# Mutating a Nanobody Against the Thioesterase PaaI

The target was bacterial hydroxyphenylacetyl-CoA thioesterase PaaI: MYADDLASQKAGITVDGVGPGRATARMTVTETMINGHAICHGGYVFLLADSAFAFACNTYGAPTVAQACDIVFVRPARLGERLVATAVERGRHGRSGIYDVTVTCGDDVIAEFRGRSRVLNPRAD

The starting nanobody, numbered sequentially rather than by an antibody scheme, was: QLQLVESGGGLVQAGGSMRLSCAASRNIKYYLAGWHRQAPGKQRELVAKIIVDGTNYADSVKGRFTISRDNTKNTVYLQMNSLKVEDTAVYYCAAFSLRSYFLYWGQGTQVTVSS

All structures and outcomes here were predicted by computation, and none was measured.

## Round 1: L103→D

L103→D in CDR3 had a strongly negative predicted effect. The leucine had made no lasting contact with the target, and the variant could not be placed reliably, so contacts did not explain the loss. The starting design remained the current lead.

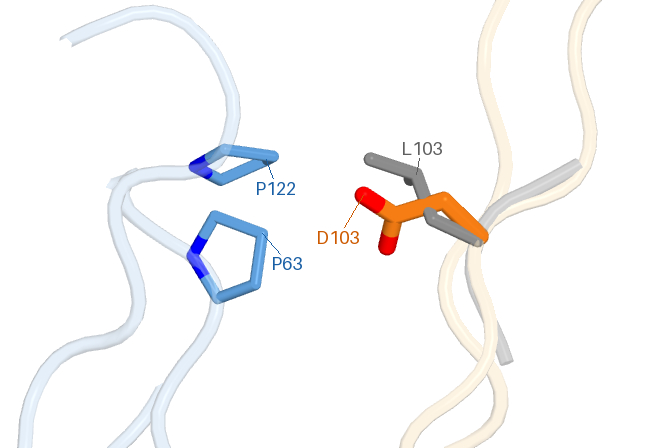
L103→D laid onto the earlier pose, with the old side chain gray, the new one orange and target P63 and P122 blue. Each close-up shows one of several predicted models, with close polar atoms joined by dashes; the discussion ignores those that don't recur across predictions.

## Round 2: F96→R, L98→I and Y101→E

For the CDR3 mutations F96→R, L98→I and Y101→E, the predicted effect was positive, and all three were carried forward.

F96 had rested against target P63 and L120. In a shifted pose, R96 still met P63 and added hydrogen bonds to target N58 and the G61 backbone. Arginine can do both because its long aliphatic stem ends in hydrogen-bond donors. I98 kept leucine's contacts with target F55 and N58 and gained a backbone hydrogen bond to N58. Position 101 moved from target V65 and A66 to P63 and L120. The new bonds may have helped, but no single mutation could be credited.

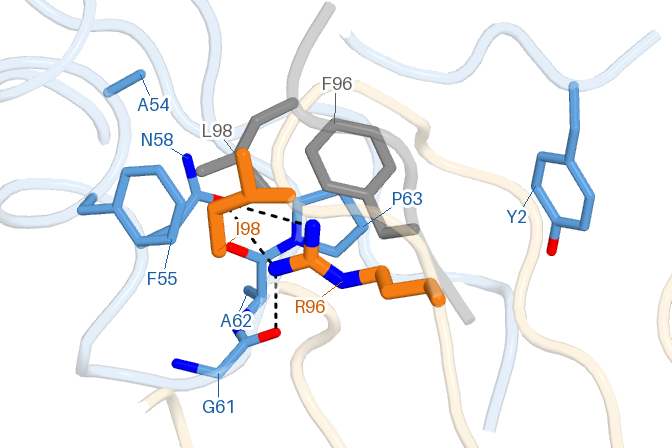
F96→R and L98→I among target residues including F55, N58, G61 and P63.

## Round 3: Y104→V

The predicted effect of Y104→V in CDR3 was positive, and the variant became the current lead. Neither side chain steadily touched the target, and binder S97 lost a hydrogen bond to the target A3 backbone, leaving the gain unexplained.

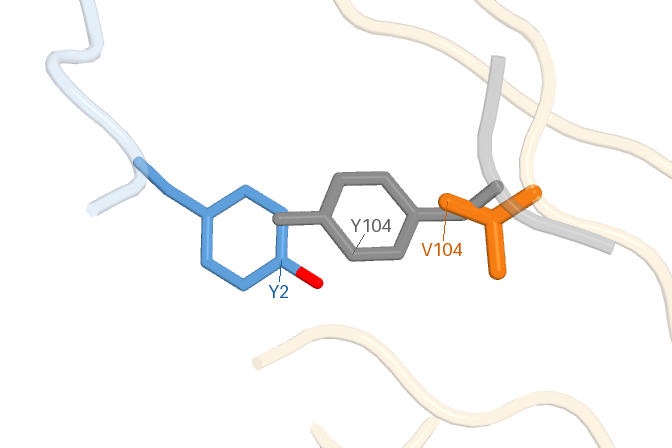
Y104→V shown with target Y2.

## Round 4: R26→N, Y30→F and G54→A

Combining R26→N and Y30→F in CDR1 with G54→A in CDR2 gave a strongly negative predicted effect, and none was kept. Position 26 lost faint contacts with target Y2 and D4, while F30 preserved tyrosine's contacts with target V15 and F55. Binder A54 touched target V18 but lacked glycine's backbone hydrogen bond to it, and binder D53 let go of target D16 and G17. A disturbed CDR2 was one possible cause.

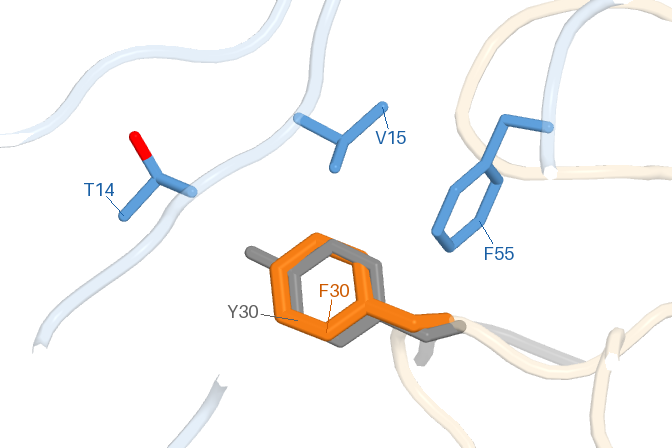
Y30→F beside target T14, V15 and F55.

## Round 5: I51→L, D53→N and F102→Y

Together, I51→L, D53→N and F102→Y were strongly negative in predicted effect and were dropped. In CDR2, I51 had sat against target V18 and F55, and D53 had hydrogen-bonded to the target backbone at G17 and V18. F102 in CDR3 had no stable contact. With no dependable model of the complex, this round alone could not locate the damage.

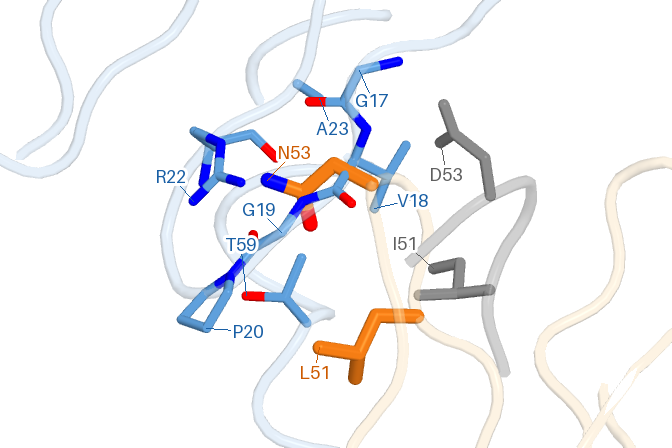
D53→N and I51→L overlaid on the earlier pose, near target G17, V18, G19 and T59.

## Round 6: D53→N

On its own, D53→N had a negative predicted effect, so aspartate stayed. Asparagine kept the hydrogen bond to the target V18 backbone but lost the one to G17, along with close contact to D16 and G17. Binder Y31 gained a bond to the target A3 backbone. Aspartate's two acceptor oxygens probably suited the stretch around target G17 better than an amide did.

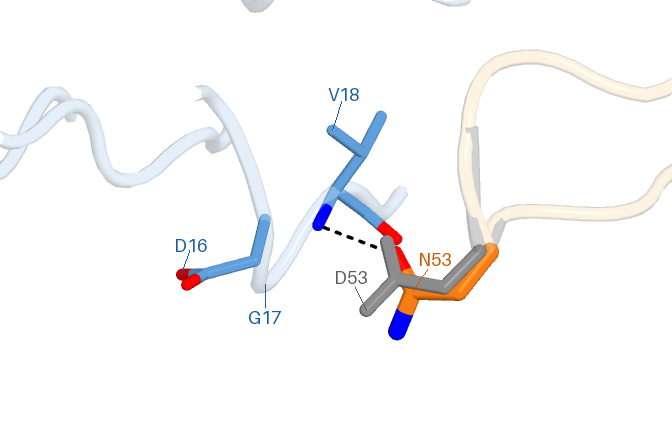
D53→N next to target D16, G17 and V18.

## Round 7: R96→M

R96→M in CDR3 produced a large negative predicted effect and was discarded. Arginine had touched target P63 and hydrogen-bonded to N58 and the G61 and A62 backbones, whereas the variant found no reliable binding position. Methionine is also long and flexible, but its side chain donates no hydrogen bonds, suggesting that arginine's polar tip mattered.

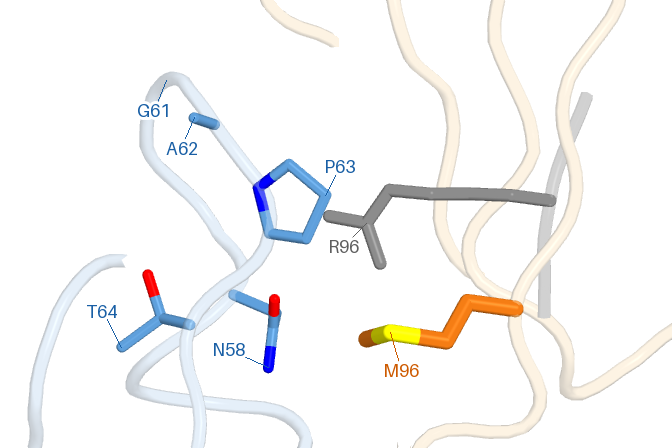
R96→M with target N58, G61, A62, P63 and T64.

## Round 8: Y30→T

With Y30→T in CDR1, the predicted effect was strongly negative, and the current lead stood. Tyrosine had spanned target V15 and F55, while threonine reached only F55. The short side chain probably covered too little of this hydrophobic patch.

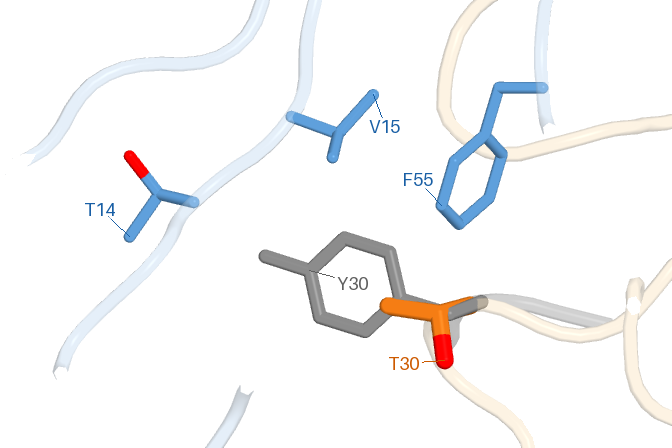
Y30→T alongside target T14, V15 and F55.

## Round 9: L32→Q

A strongly negative predicted effect ruled out L32→Q in CDR1. Leucine had lain against target G61, but glutamine only grazed G61 and N58, and binder R96 lost its hydrogen bond to the G61 backbone. The nonpolar leucine may have helped to hold that arginine in place.

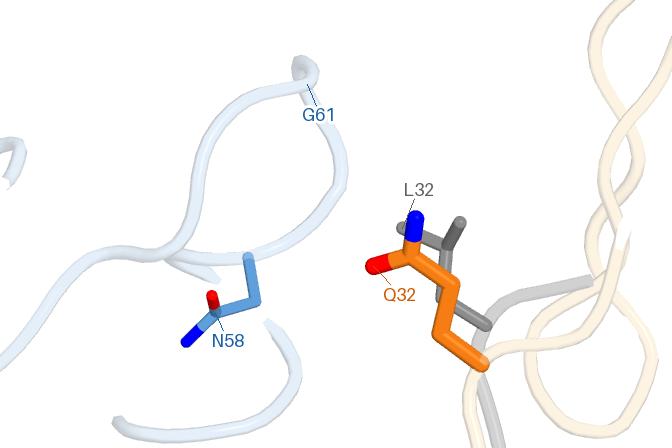
L32→Q near target N58 and G61.

## Round 10: V52→I

V52→I in CDR2 was negative in predicted effect, and valine was retained. Both side chains met target V15, V18 and F55, but with isoleucine the neighboring binder D53 lost its close fit against target D16 and G17. The extra carbon reached no new partner and may have nudged the loop aside.

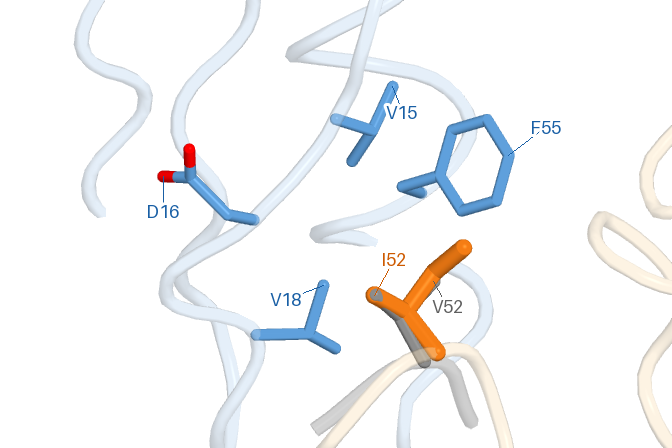
V52→I amid target V15, D16, V18 and F55.

## Round 11: I98→L, F102→L and V104→L

The CDR3 mutations I98→L, F102→L and V104→L had a sharply negative predicted effect and were not adopted. No trustworthy pose emerged. Of the three original residues, only I98 had steadily engaged the target, at A54, F55 and N58. That made it a natural suspect, although the starting design had accommodated leucine there, and Rounds 1 and 3 had shown that positions without contacts could matter.

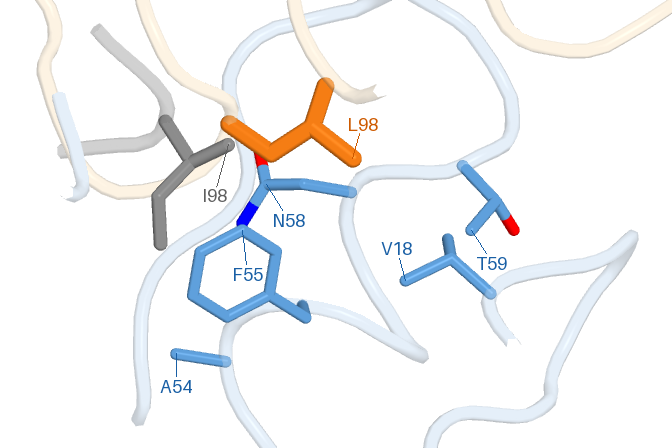
I98→L with target V18, A54, F55, N58 and T59.

## Round 12: I51→L

Tested alone, I51→L gave a strongly negative predicted effect and was rejected. Isoleucine had nestled against target V18 and F55, but the leucine variant could not be positioned with confidence. The two residues are isomers, so side-chain shape was the likely issue. This mutation could have been enough to explain Round 5.

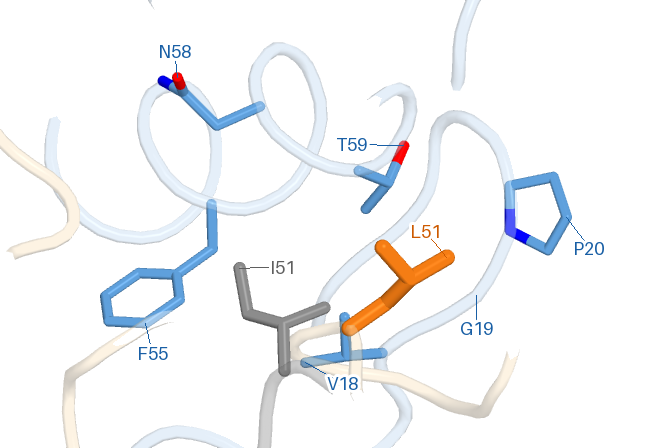
I51→L superimposed on the earlier pose, with target residues including V18, F55, N58 and T59.

## Round 13: I51→V

The predicted effect of I51→V was strongly negative too, leaving the current lead unchanged. Again there was no reliable complex to inspect. Valine shares isoleucine's beta branching but is one carbon shorter. Taken with Round 12, this suggested that the fit against target V18 and F55 needed both the branching and the reach.

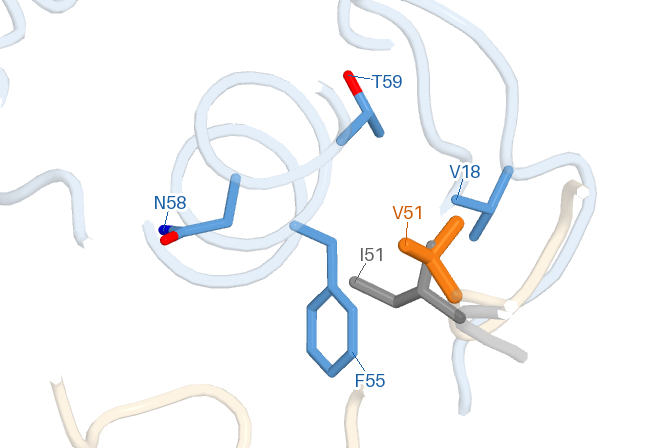
I51→V laid onto the earlier pose, beside target V18, F55, N58 and T59.

## Round 14: G54→Y

G54→Y in CDR2 had a positive predicted effect and joined the current lead. Glycine had offered only a backbone hydrogen bond to target V18, whereas tyrosine lay across target V18, G19, P20 and T59. Binder L32 lost contact with target G61, and binder K49 lost its bond to the target Y60 backbone. Aromatic rings sit well against glycine and proline, and the added surface probably outweighed those losses. Alanine in Round 4 had reached only V18.

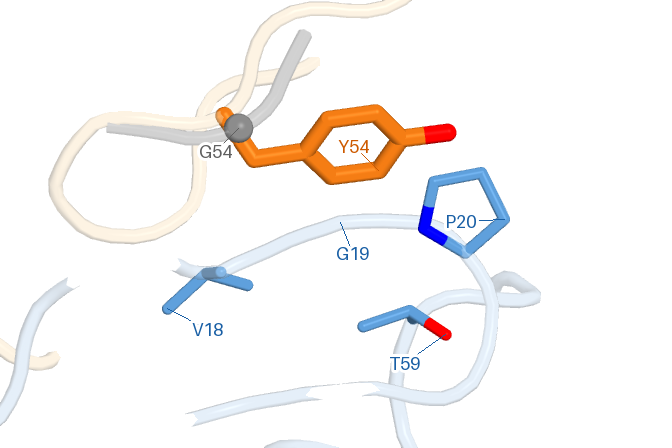
G54→Y with target V18, G19, P20 and T59.

## Round 15: R26→N

For R26→N in CDR1, the predicted effect was about neutral, and the mutation was not kept. Neither residue held a persistent target contact. This hinted that the loss in Round 4 came from the other mutations, though the current lead had changed since then.

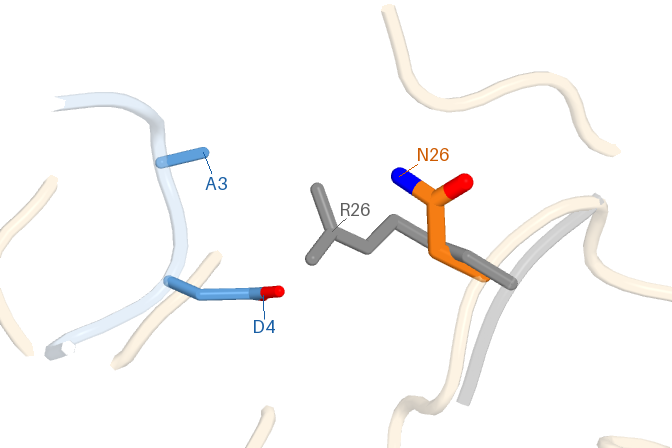
R26→N shown with target A3 and D4.

## Round 16: N27→R

N27→R in CDR1 had a negligible predicted effect, so asparagine remained. Neither side chain engaged the target consistently, and the added charge apparently found no partner.

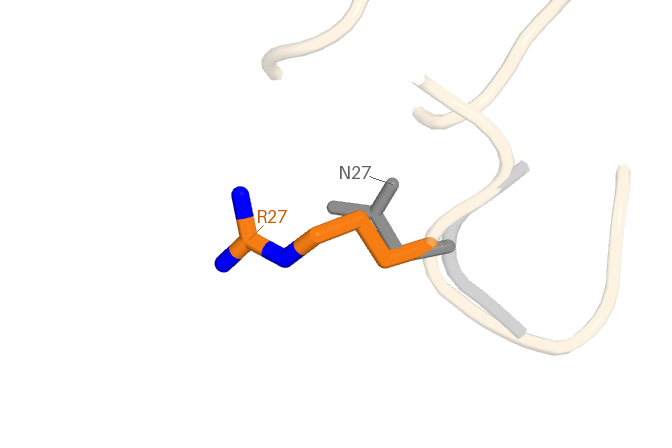
N27→R, with no target residue close enough to be drawn.

## Round 17: R96→F, E101→Y and F102→H

Making R96→F, E101→Y and F102→H in CDR3 had a strongly negative predicted effect, and the current lead held. F96 still touched target P63 but lacked arginine's hydrogen bonds to N58 and G61. Position 101 left target L120 for V65 and A66, and position 102 still had no steady contact.

The pose shifted, and although some contacts formed elsewhere, binder I51, V52 and D53 lost target V18, V15 and D16, respectively. This partial reversal of Round 2 suggested that CDR3 influenced how CDR2 sat, without isolating any one mutation.

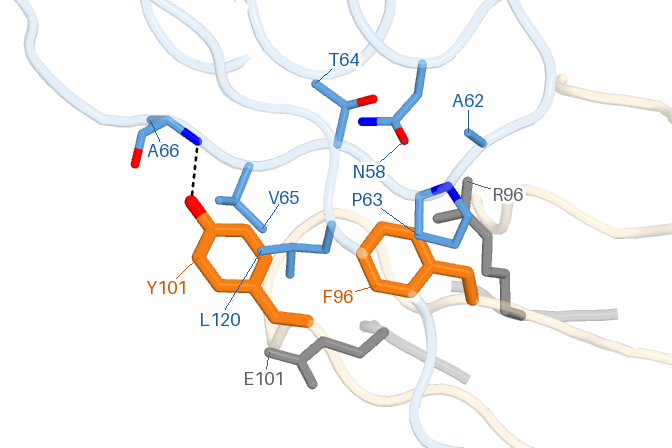
R96→F and E101→Y among target residues including N58, P63, V65, A66 and L120.

## The final design and what PaaI wants from a binder

The best design came from Round 14 and carried F96→R, L98→I, Y101→E, Y104→V and G54→Y. Their combined predicted effect relative to the start was strongly positive, and the interface was modelled with confidence.

Its sequence was: QLQLVESGGGLVQAGGSMRLSCAASRNIKYYLAGWHRQAPGKQRELVAKIIVDYTNYADSVKGRFTISRDNTKNTVYLQMNSLKVEDTAVYYCAARSIRSEFLVWGQGTQVTVSS

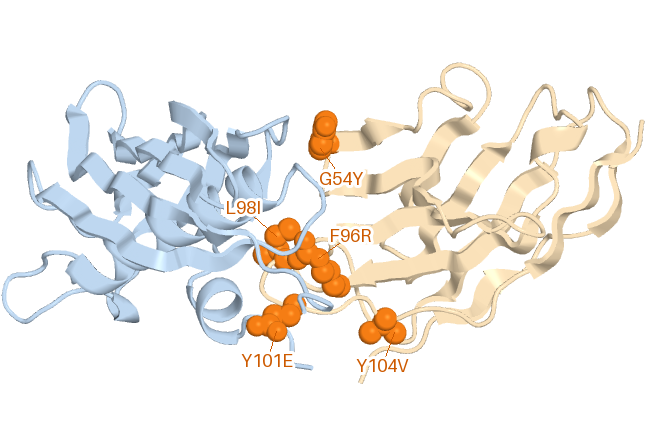
The whole final complex, with the target pale blue, the binder pale orange and side chains that differ from the start as orange spheres.

The predictions favored closely fitted hydrophobic cover over target V15, V18 and F55, supplied by an aromatic ring at binder position 30, isoleucine at 51 and valine at 52. Binder I98 also met F55, and binder Y54 extended the cover to target G19, P20 and T59.

Around that patch, they favored side chains that hydrogen-bond to the target backbone: aspartate at 53 for G17 and V18, and arginine at 96 for G61, with a further bond to N58. Binder R99 formed a salt bridge with target D50, binder K49 bonded to the target T59 backbone, and binder E101 touched target L120, though none was tested alone.

The predictions disfavored a small residue at 30, glutamine at 32, aspartate at 103 and weakening the polar anchors at 53 and 96. They also argued against even conservative swaps at 51 and 52, where exact shape appeared to matter beyond hydrophobicity alone.